# Fitting a nanobody to a DUF3253 domain-containing protein

How does a binder grip a surface that mixes oily side chains, negative charges and bare backbone? The target, a DUF3253 domain-containing protein from Alphaproteobacteria, poses this problem with nonpolar L35 and L113, acidic E36 and E89, and a helix that ends near G39 and runs into a loop. All structures and binding effects described here are predictions, not measurements.

Target sequence: MIDTNDADQNAASSGANAIGTSDPVAVDPVASVILEVLGAAKPGGFVSPEEVARAVAEARRKRNDPPDLWRRYLAAVKQQAIHLARAGEIQVLRKGQPVGDPARVKGVIRYRLPS

Starting nanobody sequence: QVQLVESGGGLVQAGDSLRLSCAASGRIRGVLGGGWFRQALGKEREFVAVISWNLGITYYTDSVKGRFTISRDNAKNTVYLQMNSLKPEDTAVYYCARADYPTYIGDFGPSDASYWGQGTQVTVSS

Predicted starting complex, target first:
């Protein structure tokens, strides 16, 4: 089965690759950065949505982009984090505790890789 | 499946430089752009360097810091190891490796690798 329309290019150019063959899962570029930031943290370390959004911005920054480019990506980061958490690939935390439903969490959240 | 192909090994004299390349065929899901390990005759395979794919975060084993530089070219799906000021102690078969999600890249070891290249010999004569 073939991938979505532009998954090959996106996966190869903007993030760690998940391929489109007998259906390797195509990895969303923002999801790829979430996993990379968490993988670069110390084991058990917490990462904020802002930290990830800043990393996305740096990976995509063009000449003359404003310093606050990261704000454009914050919603996408949170949305992709919910997807990854539902797939068991990351944890969404509130007050240091994994949440039950990452789509319903309110307040200040953090991310980490599962232990 | 992903295949990794190393190139750039060879025989050089102490103080010389070499540049290794590792091209990946096919898509890679992992956060890891690539890593290098080496195995000297009669020794266990040891970590040399690793680089992350999107952010270019790097780690090196202590014995190569300041001499070796890992880099990647995302458009070519290729990882490089620039080896300067080579010493006879650097003589080994060099293997490139990549890893699946999720993994911690700061303590990347041989058991964390999902894909391996065939290896390329580097020999440094005194």
């Amino acid at each position: 089965m073939i991938d979505t329309n532009d998954a090959d290019q996106n996966a190869a150019s903007s993030g760690a690759n998940a391929i489109g063959t007998s259906d390797p899962v195509a990895v969303d570029p923002v999801a790829s950065v979430i996993l990379e930031v968490l993988g670069a943290a110390k084991p058990g370390g917490f990462v904020s949505p802002e930290e990830v959004a800043r990393a996305v911005a740096e990976a995509r920054r063009k000449r003359n982009d404003p310093p606050d480019l990261w704000r454009r990506y914050l919603a996408a980061v949170k949305q992709q984090a919910i997807h990854l958490a539902r797939a068991g690939e990351i944890q969404v935390l509130r007050k240091g505790q994994p949440v039950g439903d990452p789509a319903r969490v309110k307040g200040v959240i953090r991310y980490r890789l599962p232990s | 499946q992903v295949q990794l192909v190393e190139s750039g090994g060879g025989l050089v004299q102490a103080g010389d430089s070499l540049r290794l390349s590792c091209a990946a065929s096919g898509r890679i899901r992992g956060v890891l752009g690539g890593g290098w390990f080496r195995q000297a005759l009669g020794k266990e395979r040891e970590f040399v360097a690793v680089i992350s794919w999107n952010l270019g975060i790097t780690y090196y084993t202590d014995s190569v810091k300041g001499r070796f530089t890992i880099s990647r070219d995302n458009a070519k799906n290729t990882v490089y190891l620039q080896m300067n000021s080579l010493k006879p102690e650097d003589t080994a078969v060099y293997y490139c490796a990549r890893a699946d999600y999720p993994t911690y890249i700061g303590d990347f070891g041989p058991s964390d690798a999902s894909y391996w290249g065939q290896g390329t010999q580097v020999t440094v004569s005194s």

Residues are numbered sequentially along each chain, not by an antibody scheme. The nanobody's binding loops are CDR1, CDR2 and CDR3. Each mutant is made from, and compared with, the best design so far, called the working design.

## T103S

Is T103S predicted to enhance binding?

Result: No, predicted binding is about the same, and the working design stays.

In CDR3, T103 only grazes target G39 and L113. Serine, a methyl group smaller, still brushes G39 in a shifted pose, so that methyl seems to contribute little.

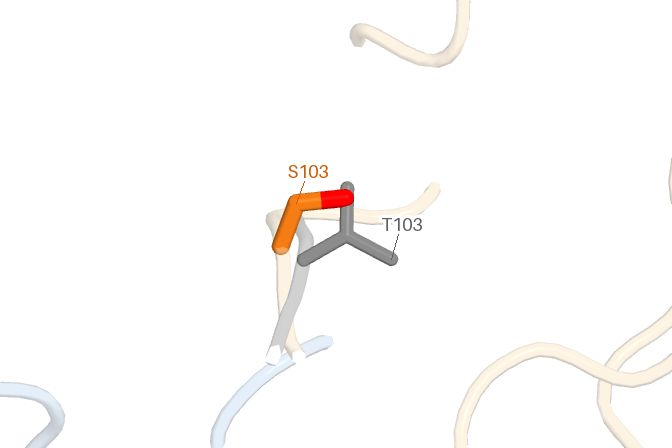
T103S is shown with no target residue near enough to draw; close-ups colour the old side chain gray, the new one orange and target residues blue. Dashes in these pictures mark polar contacts in a single prediction; the description keeps to bonds found in a majority of the models.

## G26D+I105G

What is the expected binding outcome of G26D+I105G?

Result: Likely much impaired, so the mutant is dropped.

CDR1's G26 skims target I19, while CDR3's I105 lies against target A40 and forms a backbone hydrogen bond with G39. The mutant has no reliable pose. Glycine could still make that bond, but it offers no side chain for packing and loosens the loop. The added aspartate may also contribute.

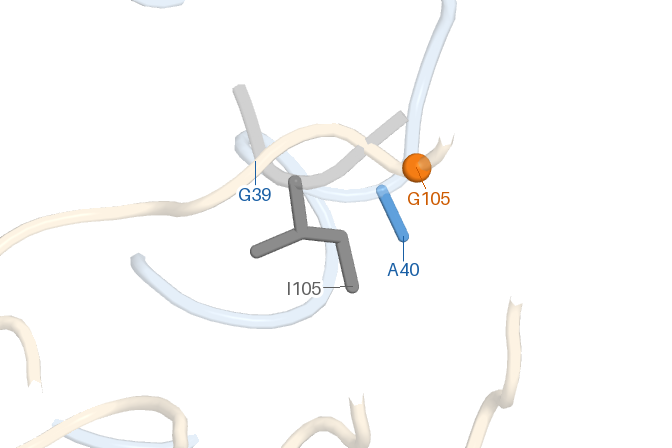
I105G is overlaid on the earlier pose beside target G39 and A40.

## N54D+L55F

Should we expect N54D+L55F to leave binding intact, or change it?

Result: Change it, much for the worse in the prediction. Neither mutation is kept.

In CDR2, N54 hydrogen-bonds to target S32 and E36, and L55 rests against E36 and A55. No convincing pose remains. Aspartate puts a negative charge beside E36 and phenylalanine adds bulk, and either could be responsible.

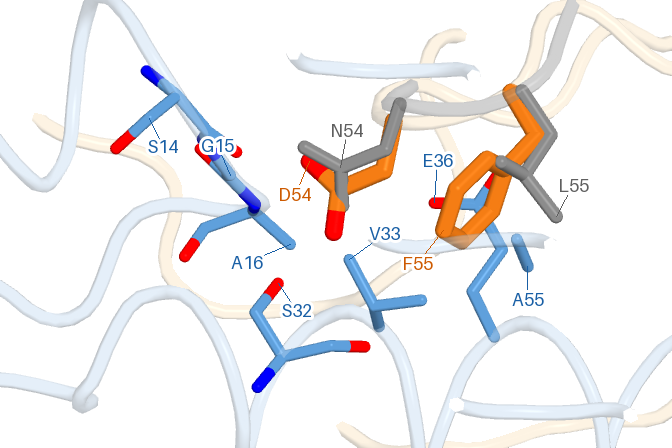
N54D+L55F is overlaid on the earlier pose near target S32, V33, E36 and A55.

## R27N+R29T

Does R27N+R29T strengthen predicted binding?

Result: No, it weakens it sharply, and both arginines stay.

Nanobody R27 and R29, in CDR1, form salt bridges with target D8 and E89, respectively. Short, neutral replacements lack both the charge and the reach, which plausibly explains why the mutant cannot be placed with confidence.

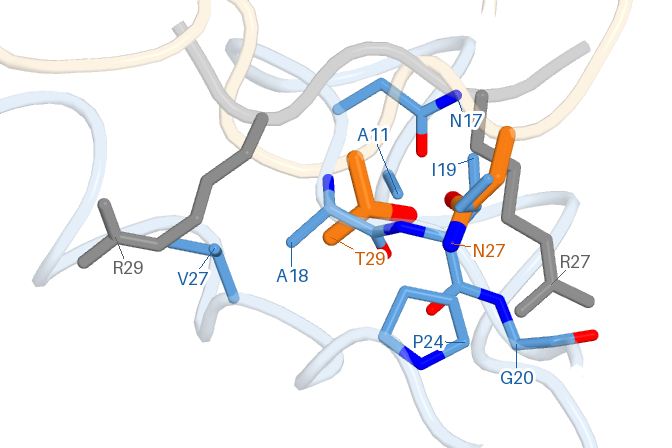
R27N+R29T is overlaid on the earlier pose near target I19, P24 and V27.

## V31A+G56D

How is V31A+G56D expected to compare with the working design?

Result: Binding is likely impaired, and the pair is discarded.

CDR1's V31 nestles against target L35 and E36, and CDR2's G56 just reaches E36. The mutant's pose is uncertain. Alanine may leave a gap over the helix, or aspartate may repel E36.

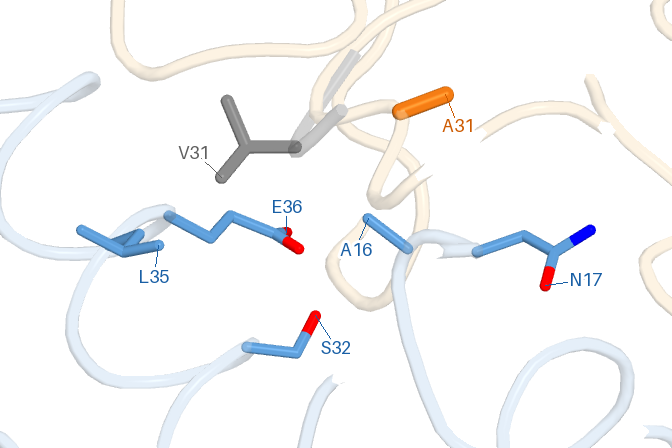
V31A is overlaid on the earlier pose beside target S32, L35 and E36.

## P102V

Would P102V preserve predicted binding, or alter it?

Result: Alter it, for the worse, so proline stays.

P102 in CDR3 leans on target L113, whereas the valine mutant finds no dependable pose. Both residues are nonpolar, so shape is the likelier issue: valine branches next to the backbone and may fit this spot poorly.

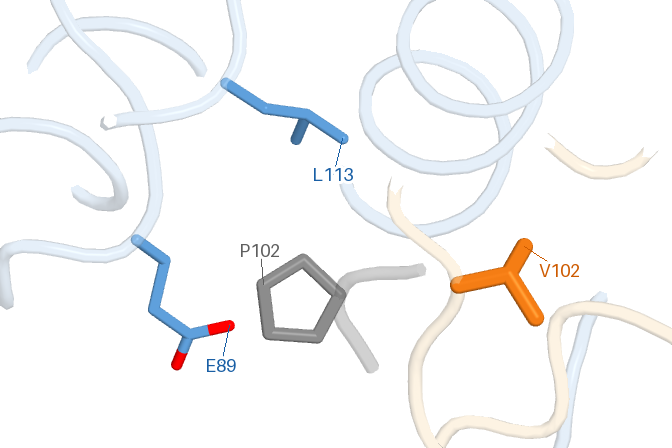
P102V is overlaid on the earlier pose near target E89 and L113.

## R27E+S52E

Is R27E+S52E expected to enhance binding?

Result: No, predicted binding falls steeply, and the mutant is set aside.

Nanobody R27 pairs with target D8, and CDR2's S52 hydrogen-bonds to target E36. Each mutation brings a carboxylate toward another carboxylate. Repulsion could explain the lack of a credible pose, though neither mutation is tested alone.

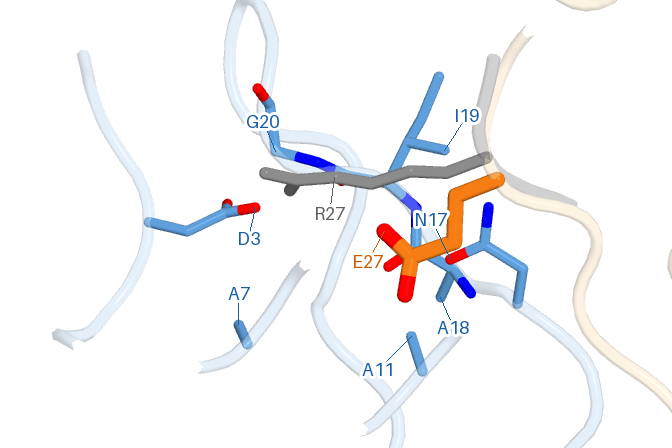
R27E is overlaid on the earlier pose near target D3, A7 and I19.

## S52G+T103V

What binding outcome is expected for S52G+T103V?

Result: Likely improved, and this becomes the working design.

Nanobody G52 gives up serine's hydrogen bond and only grazes target E36, while V103 brushes target G39 and L113 as threonine did. The pose shifts: nanobody N54 stops packing against E36, and Y59 gains a hydrogen bond to the target's A40 backbone. The benefit may come from this repositioning, but it cannot be assigned to either mutation.

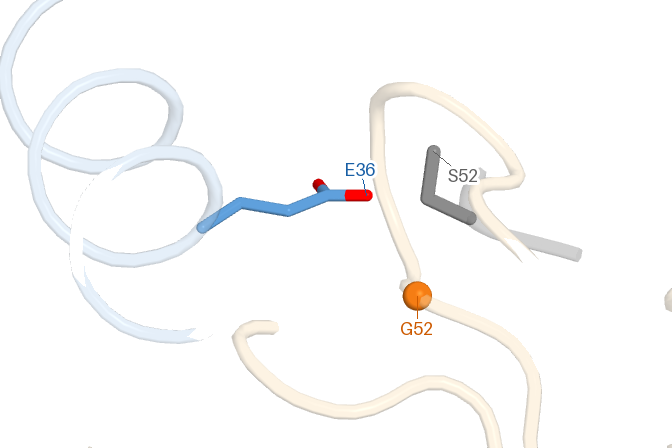
S52G is shown beside target E36.

## R27Q+I105T

Should we expect R27Q+I105T to maintain binding, or change it?

Result: Change it, with a large predicted loss. The working design stands.

Nanobody R27 now lies against target V25, and I105 still meets G39 and A40. The mutant has no trustworthy pose. Threonine offers A40 a smaller, more polar surface, while glutamine shortens position 27 and removes its charge. Either could matter.

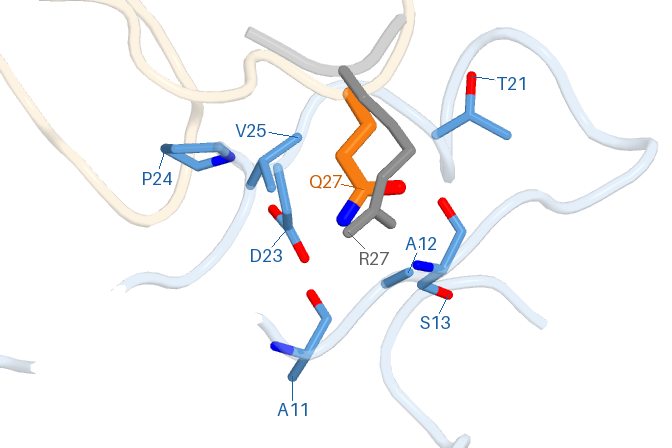
R27Q is overlaid on the earlier pose near target D23, P24 and V25.

## Y104T

Does Y104T improve predicted binding?

Result: No, it reduces it greatly, so tyrosine stays.

CDR3's Y104 contacts target G39, A41, K42, P43 and L113, and hydrogen-bonds to the G44 backbone. With threonine, no pose is well supported. It has a hydroxyl, but is probably too small to span this loop.

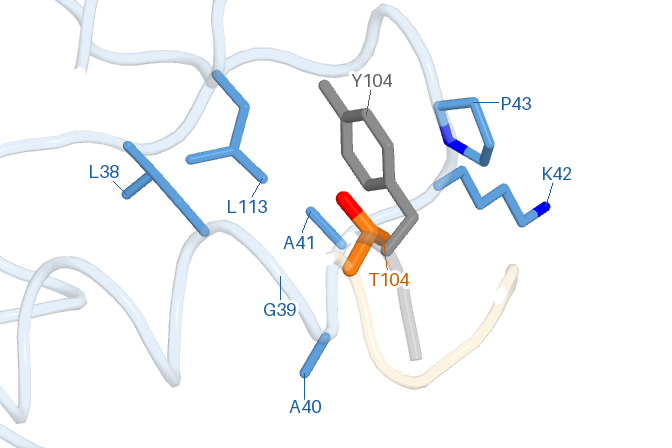
Y104T is overlaid on the earlier pose beside target L38 through P43 and L113.

## Y104I

What is the expected effect of Y104I on binding?

Result: Likely impaired, and the mutation is not kept.

Isoleucine also yields no reliable pose in place of tyrosine's broad contact with the target loop. The predicted loss is milder than with threonine, suggesting that nonpolar bulk helps but cannot replace a flat ring with a polar tip.

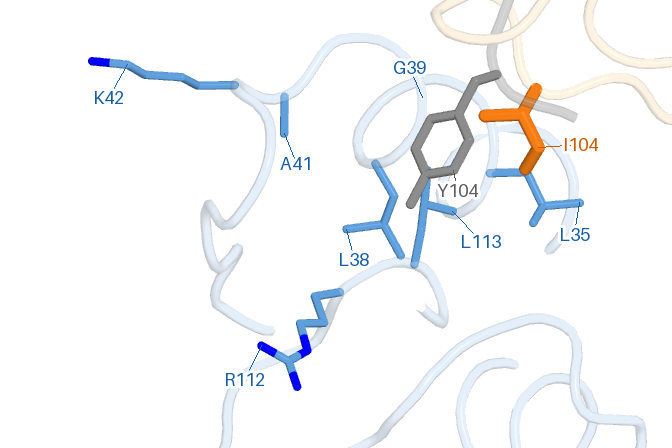
Y104I is shown near target L35, L38, G39, K42 and L113.

## L55D+P102T

Is L55D+P102T predicted to leave binding intact, or change it?

Result: Change it, much for the worse. Both mutations are dropped.

Nanobody L55 touches target E36 and bonds to it through the backbone, while P102 sits against target L35 and L113. The mutant's placement is unresolved. An acid beside E36 and a short, polar, branched residue against the leucines are both plausible causes.

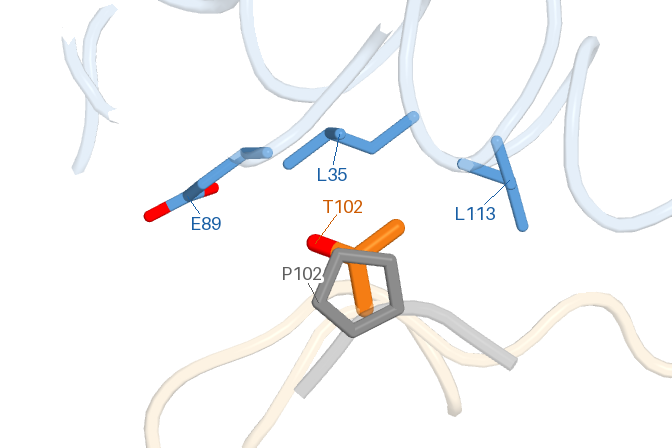
P102T is overlaid on the earlier pose near target L35, E89 and L113.

## G26K+Y59L

Is G26K+Y59L expected to strengthen binding?

Result: No, predicted binding declines, and the working design is unchanged.

Nanobody G26 skims target T21 through D23, and Y59 bonds to the A40 backbone. Neither replacement holds a steady contact. In the shifted pose, nanobody N54 gains packing against target S32, but Y104 loses its bond to G44. The lost hydrogen bonds may explain the decline, although the two mutations' effects cannot be separated.

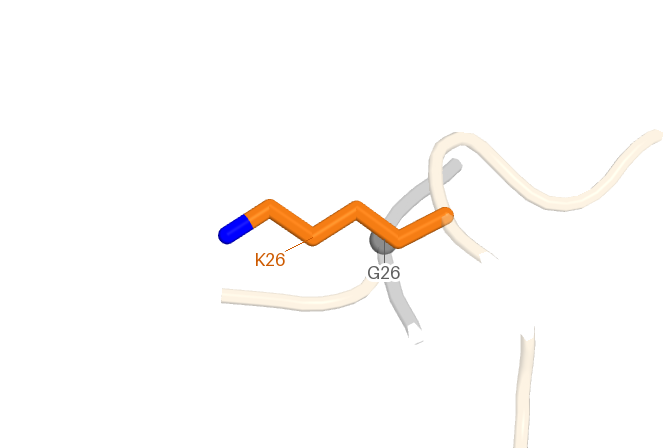
G26K is shown with the old binder overlaid on the new pose and no target residue near enough to draw.

## I105F

How is I105F expected to affect binding?

Result: Likely improved, so it joins S52G+T103V in the working design.

Nanobody F105 keeps isoleucine's backbone bond to target G39 and its contact with A40, and also packs against E36 and G39. Glycine and alanine leave the helix end open, which probably suits a broad ring. As the pose adjusts, nanobody Y104 loses contact with target A41 but bonds to the L113 backbone, and D107 meets target P43.

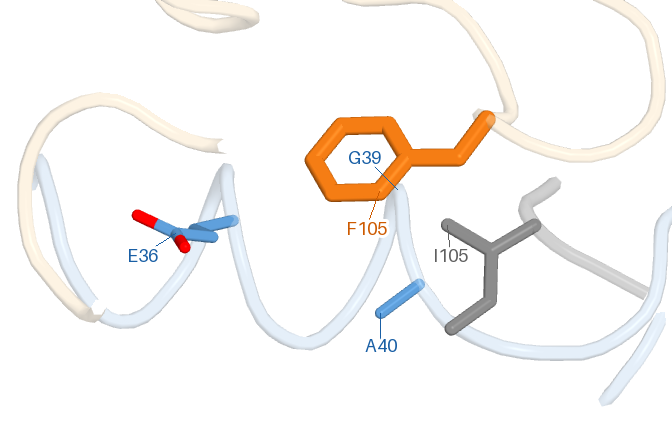
I105F is shown against target E36, G39 and A40.

## L55W

Should we expect L55W to preserve binding, or alter it?

Result: Alter it, with a severe predicted loss, so leucine stays.

Nanobody L55 fits against target V33 and E36, with a backbone hydrogen bond to E36. The tryptophan mutant has no dependable pose. Its large, rigid rings may crowd the helix and disturb that bond.

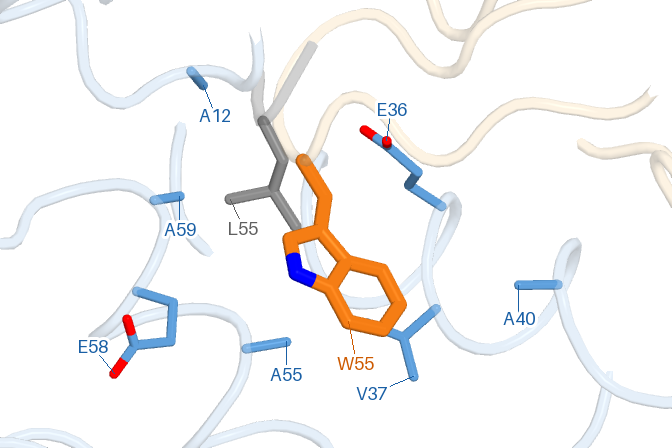
L55W is overlaid on the earlier pose near target E36, V37, A55 and A59.

## Y101K+P102M

Does Y101K+P102M enhance predicted binding?

Result: Yes, greatly, and both mutations are carried forward.

Position 101 in CDR3 makes no steady contact as either tyrosine or lysine. M102 retains proline's contacts with target L35 and L113 and extends to E36 and G39, suggesting that a long, flexible, nonpolar chain suits this patch.

The pose also shifts. Nanobody I28 gains a backbone bond with target V25. Y104 gains packing against target A41 and G44, while losing its G39 contact and its bond to G44. Lysine could help through charge or loop shape, so methionine cannot take sole credit.

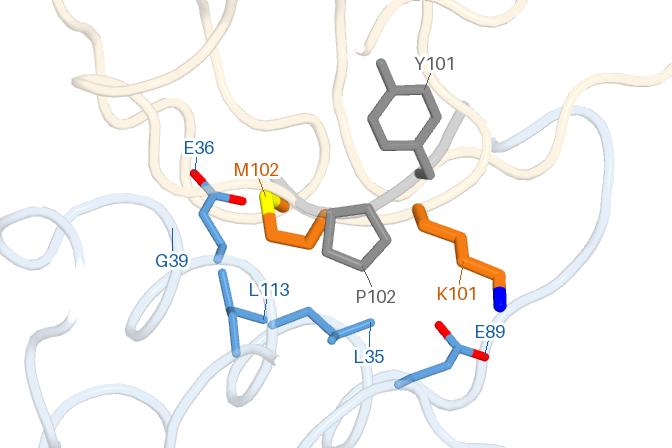
Y101K+P102M is shown near target L35, E36, G39, E89 and L113.

## The overall best design

The best design carries S52G+Y101K+P102M+T103V+I105F. It has a confidently modelled interface and is predicted to bind far better than the starting nanobody.

Final sequence: QVQLVESGGGLVQAGDSLRLSCAASGRIRGVLGGGWFRQALGKEREFVAVIGWNLGITYYTDSVKGRFTISRDNAKNTVYLQMNSLKPEDTAVYYCARADKMVYFGDFGPSDASYWGQGTQVTVSS

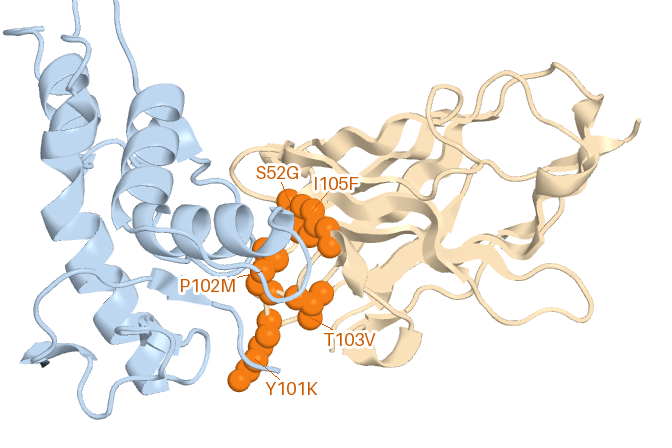
The final complex shows the target in pale blue, the nanobody in pale orange and the changed side chains as orange spheres.

## What this target wants from a binder

The predictions favor a CDR3 that covers the helix end and the adjoining loop. That means a long, flexible nonpolar residue at 102 against target L35 and L113, and a phenylalanine ring at 105 over G39 and A40. Tyrosine at 104 has especially clear support, lying along target A41 through G44 and bonding to the G45 and L113 backbones.

In CDR2, the predictions favor backbone hydrogen bonds from positions 54 through 57 to target E36, with a moderately sized leucine at 55. In CDR1, the final model keeps R29 paired with target E89, V31 against L35, and R27 and I28 along V25. Glycine at 52, lysine at 101 and valine at 103 are supported only in combination with other mutations.

The predictions argue against valine at 102, smaller nonaromatic residues at 104 and tryptophan at 55. Paired mutations add more tentative warnings: avoid acids near target E36, avoid shrinking position 105, and avoid removing the CDR1 arginines.